Target, CcmA from Leptospiraceae, a protein involved in cell shape determination (possibly a single domain of it): MAAKESRRRGEATVFASGSAFKGNLQFARPLKIQGKYEGEIKGTDALEIGPQAKIQAHIEATHVVVFGHVTGNVVATEKVELRQGATLIGNIRAPKLEIDDGVIFEGQCEMKQNAQLEKAS

Starting binder, an 82-residue minibinder: MEKILLEKAKINGREANVYLIKYEDGEKEVRIQFSPEEKIEFDIDDKGNLYPFSVAPSDLPDVDLEDIKKIVKANEKNILIQ

Folding the sequences together gives this model.
């Protein structure tokens, strides 16, 4: 009787193109946004921003993949990927950043890596 | 499972029923139902934060999360009843 977890077996949450959301969004499962968003997007899972998406938001996630247009700062705990066609205007803070050829990125990137070795002394 | 109509509302000019769904384990969901096939569903925590979780089977109408948060706030005592 695993009654509780079965209610959330669906795939990633998808905000379809043509939709528009604004406000403070929290998410805990994979999220794909293919439309417009304004405000804040903060979650504990992966975020994909589709090729037709236009985002004006501060973004926090574990992994952010951008195909569309983002204005705002992006903080990722694991990785940011800017794929072909993407535009990002704002700052990025993440341990890893991948940028495809032809991406428009205007801002600063802070790639923090744990420089301390686990066997100090 | 309990399904409680919180409000009949217009969200971005579209008619919707706003439901609170309460499960026996204490988990709560808010469902915005525009039609039998068009809905958006959120988990809601004890502080009123909304977390989207379902994929709509059809294109979603435009959504202002502030409208939804206002509805949740207006019904806060019903949502927080233990």
């Amino acid at each position: 009787m695993a009654a509780k977890e079965s209610r959330r077996r669906g795939e990633a949450t998808v905000f379809a193109s043509g939709s528009a959301f604004k406000g403070n969004l929290q998410f805990a499962r994979p999220l794909k946004i293919q439309g417009k968003y304004e405000g804040e997007i903060k979650g504990t899972d992966a975020l994909e921003i589709g090729p037709q998406a236009k985002i004006q938001a501060h973004i926090e996630a574990t992994h952010v993949v951008v195909f569309g247009h983002v204005t705002g700062n992006v903080v990722a705990t694991e990785k940011v990927e800017l794929r072909q066609g993407a535009t990002l205007i704002g700052n990025i803070r993440a341990p890893k950043l991948e940028i495809d050829d032809g991406v428009i990125f205007e801002g600063q990137c802070e790639m923090k890596q744990n420089a301390q070795l686990e066997k100090a002394s | 499972m309990e399904k409680i109509l919180l409000e009949k509302a217009k969200i971005n000019g579209r008619e919707a029923n706003v439901y609170l769904i309460k499960y026996e384990d204490g988990e709560k969901e808010v469902r915005i139902q525009f039609s039998p096939e068009e809905k958006i569903e959120f988990d809601i925590d004890d502080k009123g934060n909304l977390y989207p979780f379902s994929v709509a089977p059809s294109d979603l109408p435009d959504v202002d999360l502030e409208d939804i948060k206002k509805i949740v706030k207006a019904n806060e005592k019903n949502i927080l009843i233990q």

The site takes in the target's strand residues Thr13 to Phe15, Ala20 to Lys22, Asn24 to Phe27, Leu31 and Tyr37, along with loop residues such as Lys4, Arg7, Ala28 and Arg29. All structures and binding outcomes here come from computation, not experiment.

Every change is made in the binder, and each mutant is built on and compared with the incumbent, the best design so far. The first incumbent is the starting binder, which cannot be placed reliably on the target.

## Mutant 1: Ile40Val

Ile40, in the binder's fourth strand, has no established contacts. Valine is predicted to bind more weakly. The placement remains uncertain, so contacts cannot explain the result, and isoleucine stays.

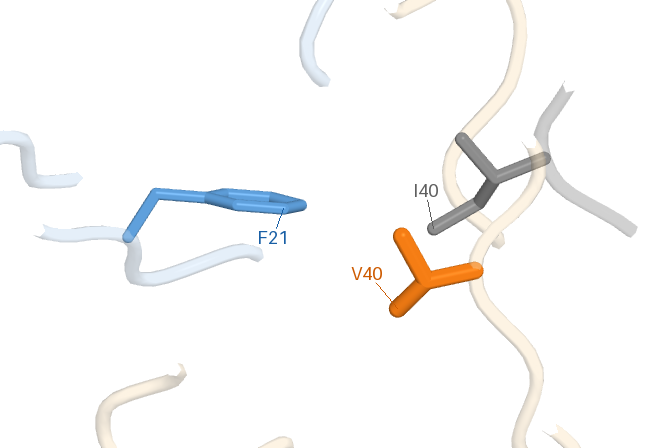
Ile40Val near target Phe21, with the old side chain gray, the new one orange and target residues blue. Only one of the repeated predictions is pictured each time, with dashes for its possible hydrogen bonds; the description keeps to bonds found in a majority of the models.

## Mutant 2: Glu27Arg + Lys69Ser

Neither Glu27, in the third strand, nor Lys69, in the helix, has a known partner. The pair is expected to hurt and is dropped. It reverses one charge and removes another, but the two effects cannot be separated, and no dependable complex emerges.

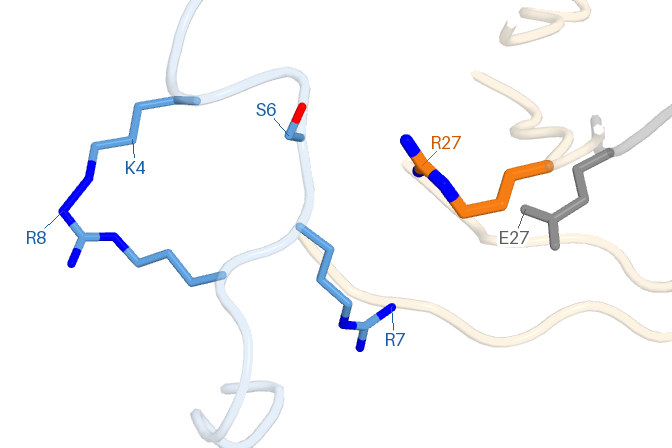
Glu27Arg with target Lys4, Ser6, Arg7 and Arg8.

## Mutant 3: Tyr51His

Tyr51 lies in the fifth strand, with its contacts undefined. Predicted binding is reduced. The smaller, more polar ring leaves the docking unresolved, and tyrosine is retained.

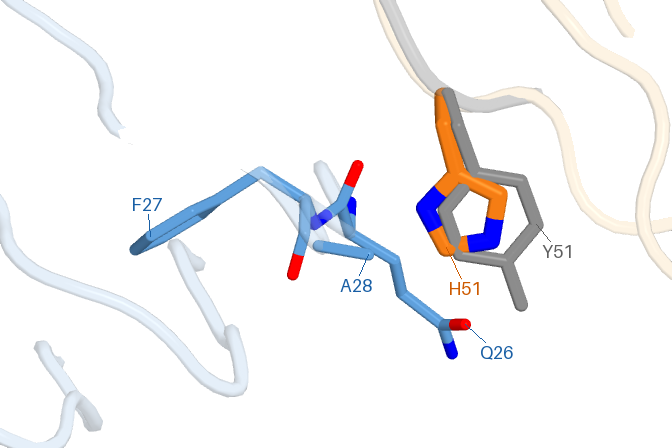
Tyr51His beside target Gln26, Phe27 and Ala28.

## Mutant 4: Leu65Pro

Helix residue Leu65 has no assignable partner. Proline is predicted to destabilize the complex, and leucine stays. There is still no trustworthy placement, though losing the backbone NH, a hydrogen-bond donor, is a plausible cost.

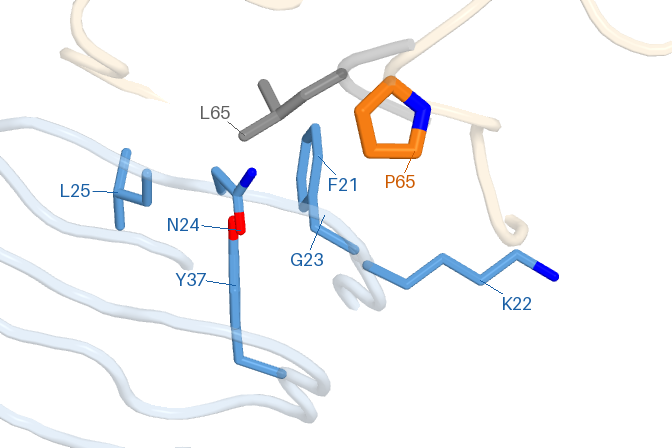
Leu65Pro with target Phe21 through Leu25 and Tyr37.

## Mutant 5: Ile40Ala + Leu65Thr

Two hydrophobic side chains of unknown interface role shrink together. The modelled interface deteriorates, and both changes are discarded. Lost nonpolar bulk may matter, but the uncertain docking implicates neither position in particular.

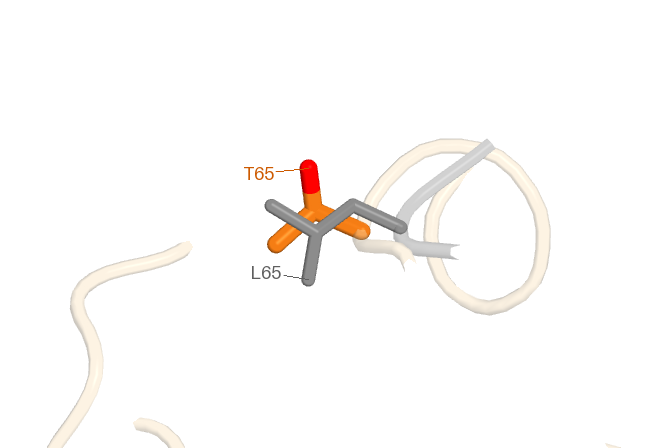
Leu65Thr, with the old binder overlaid on the new pose and no target residue near enough to draw.

## Mutant 6: Asp25Glu

Asp25 is a loop residue without defined contacts. Predicted binding is essentially unchanged. The longer side chain keeps the same charge and does not settle the docking, so aspartate remains.

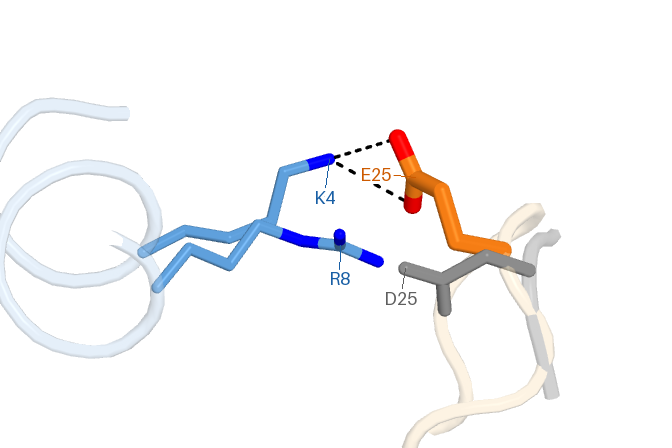
Asp25Glu near target Lys4 and Arg8, with the old binder overlaid on the new pose.

## Mutant 7: Asp62Glu

Asp62, in the loop before the helix, likewise has no established partner. This mutant is predicted to bind more tightly and becomes the incumbent. The binder now docks credibly, with Glu62 resting against target Ala20 and Lys22 and forming a salt bridge to the lysine. The extra methylene probably supplies useful reach, despite the negative charge of target Glu38 nearby.

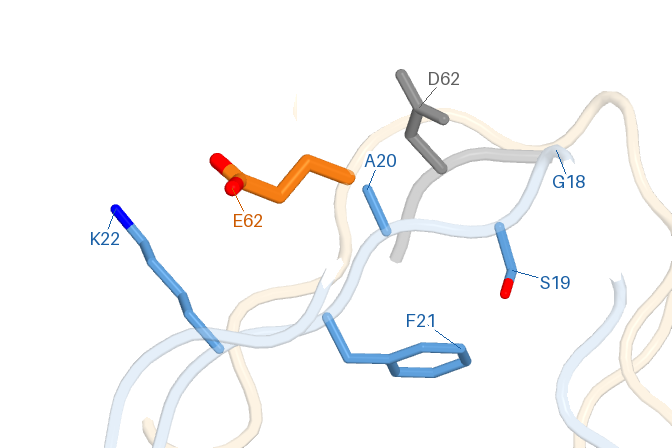
Asp62Glu alongside target Gly18 through Lys22.

## Mutant 8: Phe53Tyr

Loop residue Phe53 lies against target Arg7. The modelled interface improves, and tyrosine is carried forward. The ring now meets target Arg8, while binder Tyr51 gains contact with target Ala28. A more polar side chain may suit this arginine-rich stretch better.

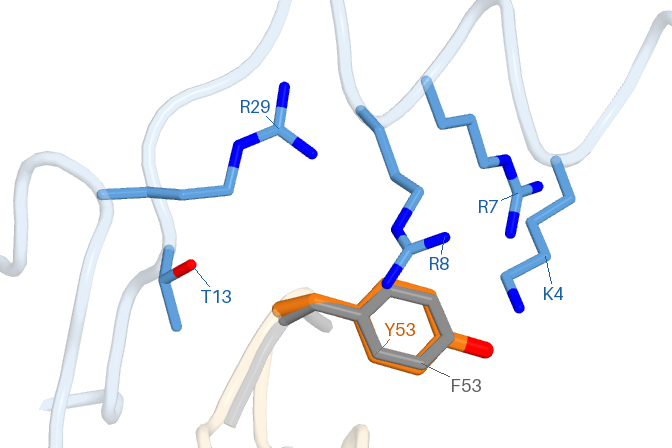
Phe53Tyr among target Lys4, Arg7, Arg8, Thr13 and Arg29.

## Mutant 9: Tyr51Gln + Glu66Thr

Tyr51 hydrogen-bonds to target Gln26 and covers Gln26, Phe27 and Ala28. Glu66, in the helix, touches target Asn24 and hydrogen-bonds to its backbone. Predicted binding is reduced, so neither change is kept. Gln51 makes only a hydrogen bond to the target's Ala28 backbone, and Thr66 has no persistent partner. Either the lost ring or the shorter reach could be responsible.

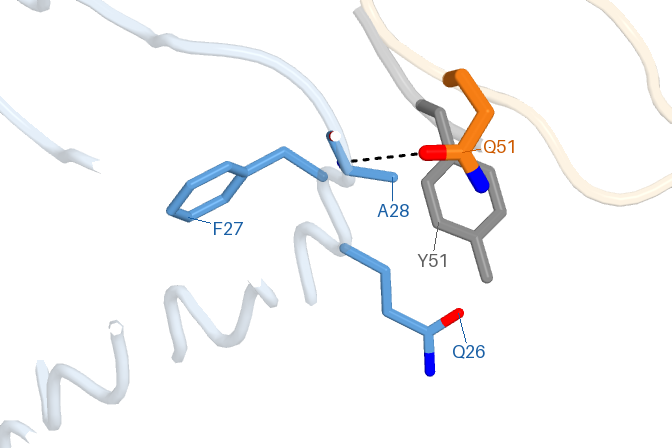
Tyr51Gln with target Gln26, Phe27 and Ala28.

## Mutant 10: Val63Ile

Loop residue Val63 pairs its backbone with those of target Ala20 and Lys22, and its side chain meets Phe21. Isoleucine leaves predicted binding about the same and is not adopted. It preserves these contacts, as might be expected of another branched hydrophobic residue, although binder Tyr51 loses its hydrogen bond to target Gln26.

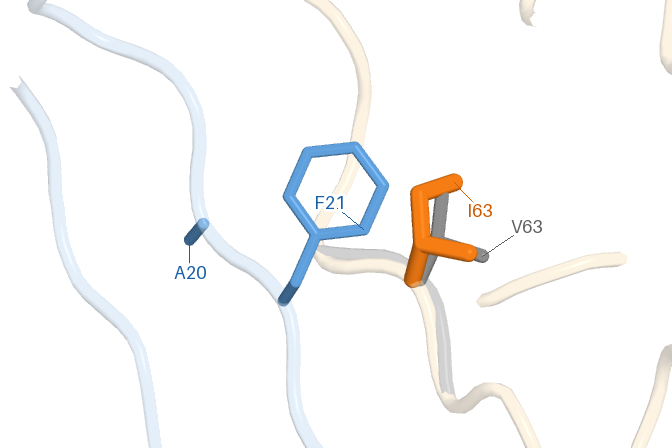
Val63Ile against target Ala20 and Phe21.

## Mutant 11: Leu50Phe

Leu50, in the fifth strand, only grazes target Leu25 and Gln26. The mutant is predicted to bind more weakly, and leucine stays. The binder can no longer be placed reliably, perhaps because the larger ring disturbs the strand that also carries Tyr51.

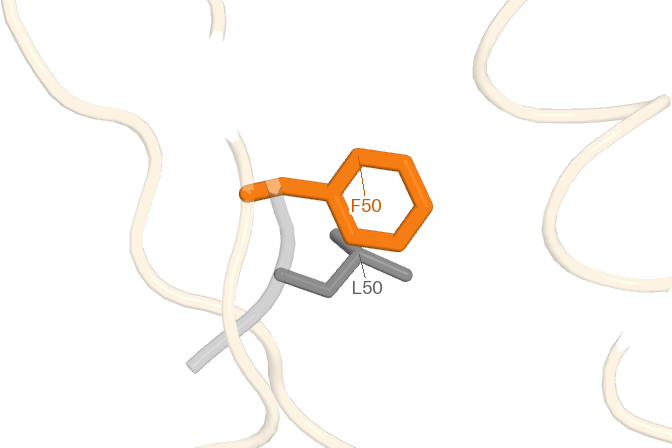
Leu50Phe overlaid on the earlier design's pose, with no target residue near enough to draw.

## Mutant 12: Asp43Leu + Val63Ile

Asp43, in the fourth strand, brushes target Lys4, while Val63 holds target Ala20, Phe21 and Lys22. Together the changes are predicted to stabilize the complex, and both enter the incumbent. Leu43 just reaches target Arg29, and Ile63 repeats the valine's contacts. Val63Ile alone was neutral, which points to Leu43 or the combination, but the contacts offer no explanation.

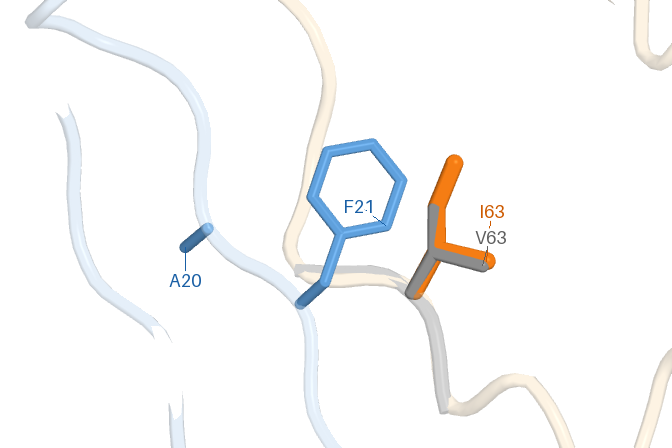
Val63Ile beside target Ala20 and Phe21.

## Mutant 13: Asp64Trp

Asp64, just before the helix, rests on target Lys22. Tryptophan is expected to hurt and is set aside. It still touches the lysine, and binder Leu65 gains contact with target Gly23. Giving up a negative charge beside the lysine may outweigh the added surface.

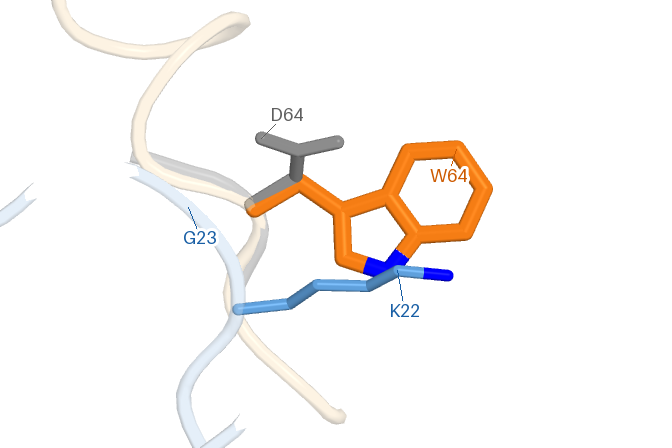
Asp64Trp with target Lys22 and Gly23.

## Mutant 14: Tyr53Glu

In the current incumbent, Tyr53 hydrogen-bonds to the backbone of target Ser6. Predicted binding is improved, and glutamate is carried forward. Glu53 lies along target Arg7 and forms salt bridges with both Arg7 and Arg29, while binder Asp25 loses its own bridge to Arg7. The progression from phenylalanine through tyrosine to glutamate suggests that this basic patch prefers polarity, especially negative charge, to a ring.

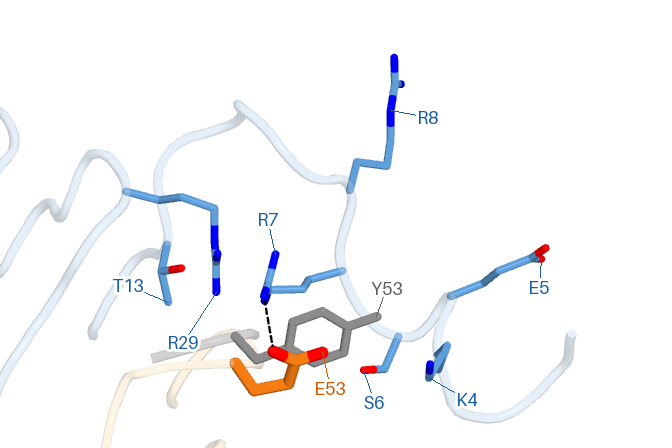
Tyr53Glu among target Lys4 through Arg8, Thr13 and Arg29.

## Mutant 15: Asp59Leu

Loop residue Asp59 makes no lasting contact with the target. With leucine, the modelled interface deteriorates sharply, and aspartate stays.

Leu59 finds no partner either, but other contacts shift. Binder Pro52 and Val55 gain contacts along target Thr13 to Phe15. Binder Phe42 loses target Phe21 and Leu25, and binder Asn49 loses its hydrogen bond to target Gln26. Aspartate may therefore help shape the loop that positions the binding face.

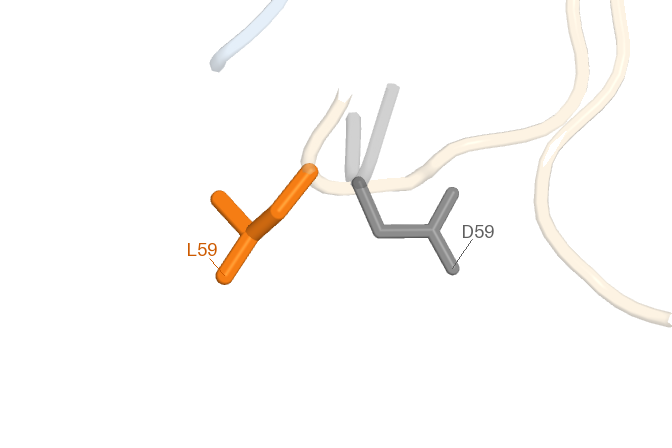
Asp59Leu, with no target residue near enough to draw.

## Mutant 16: Leu65Phe

Leu65 sits against target Leu25 and Tyr37 and makes a backbone hydrogen bond with Lys22. Phenylalanine is predicted to bind much more weakly and is rejected.

The ring keeps those contacts and adds target Phe15 and Phe21. However, binder Phe42 again loses target Phe21 and Leu25, the bond from binder Asn49 to target Gln26 disappears, and binder Glu62 comes near the similarly charged target Glu38. The ring probably crowds a hydrophobic patch that leucine already fills well.

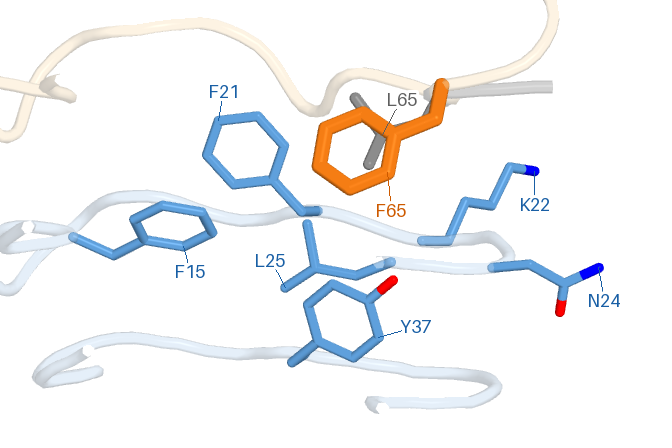
Leu65Phe with target Phe15, Phe21, Lys22, Asn24, Leu25 and Tyr37.

## Mutant 17: Leu43Asp

Leu43 has only a glancing contact, now with target Arg7. Restoring aspartate makes no appreciable difference to predicted binding, so leucine remains. Asp43 forms a salt bridge with Arg7, which may add little because binder Glu53 already engaged that arginine. The result also cautions against crediting leucine alone for the gain in mutant 12.

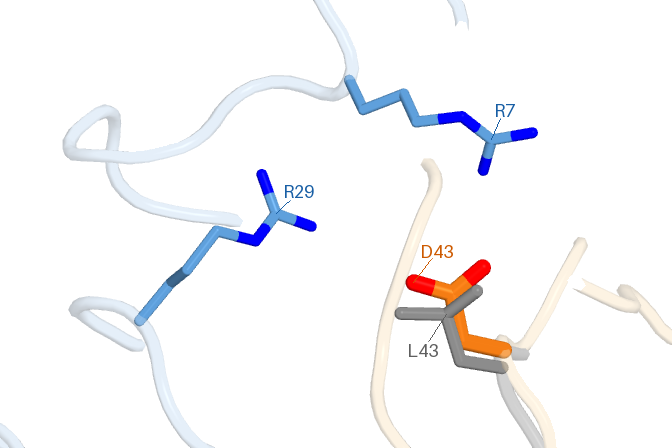
Leu43Asp near target Arg7 and Arg29.

## The resulting design and its interface

Best design overall: MEKILLEKAKINGREANVYLIKYEDGEKEVRIQFSPEEKIEFLIDDKGNLYPESVAPSDLPEIDLEDIKKIVKANEKNILIQ

It carries Asp43Leu + Phe53Glu + Asp62Glu + Val63Ile. It is predicted to bind far more tightly than the starting binder, with a confidently modelled interface.

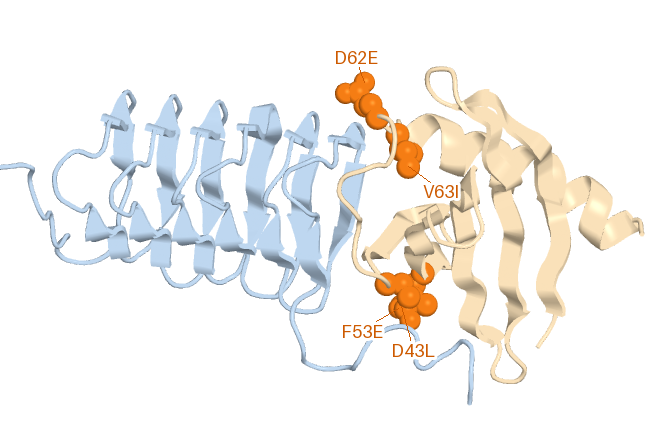
The final complex, with the target pale blue, the binder pale orange and side chains that differ from the start as orange spheres.

The predictions favor a hydrophobic center held between backbone hydrogen bonds. Binder Ile40, Phe42, Pro52, Ala56, Ile63 and Leu65 together cover target Phe15, Phe21, Leu25, Phe27, Leu31 and Tyr37. The backbones of binder Leu50, Ala56, Ile63 and Leu65 pair with the target's at Gln26, Val14 and Ala16, Ala20 and Lys22, and Lys22 respectively. Leucine is preferred at binder positions 50 and 65, and tyrosine at 51, while 63 accepts valine or isoleucine.

At the rim, the models favor acidic binder residues: Glu53 between target Arg7 and Arg29, Asp25 and Glu27 at target Lys4, and Asp64 beside target Lys22. Glutamate is also preferred at binder position 62, although it ends up touching only target Ala20. Binder Asn49, Glu66 and Lys69 add hydrogen bonds at target Gln26 and Asn24.

The predictions argue against phenylalanine at binder positions 50 and 65, proline at 65, smaller residues at 40 or 51, and hydrophobic replacements for Asp59 or Asp64. They favor preserving the contacts of binder Phe42 and Asn49, which vanish in both of the largest predicted setbacks despite new contacts elsewhere.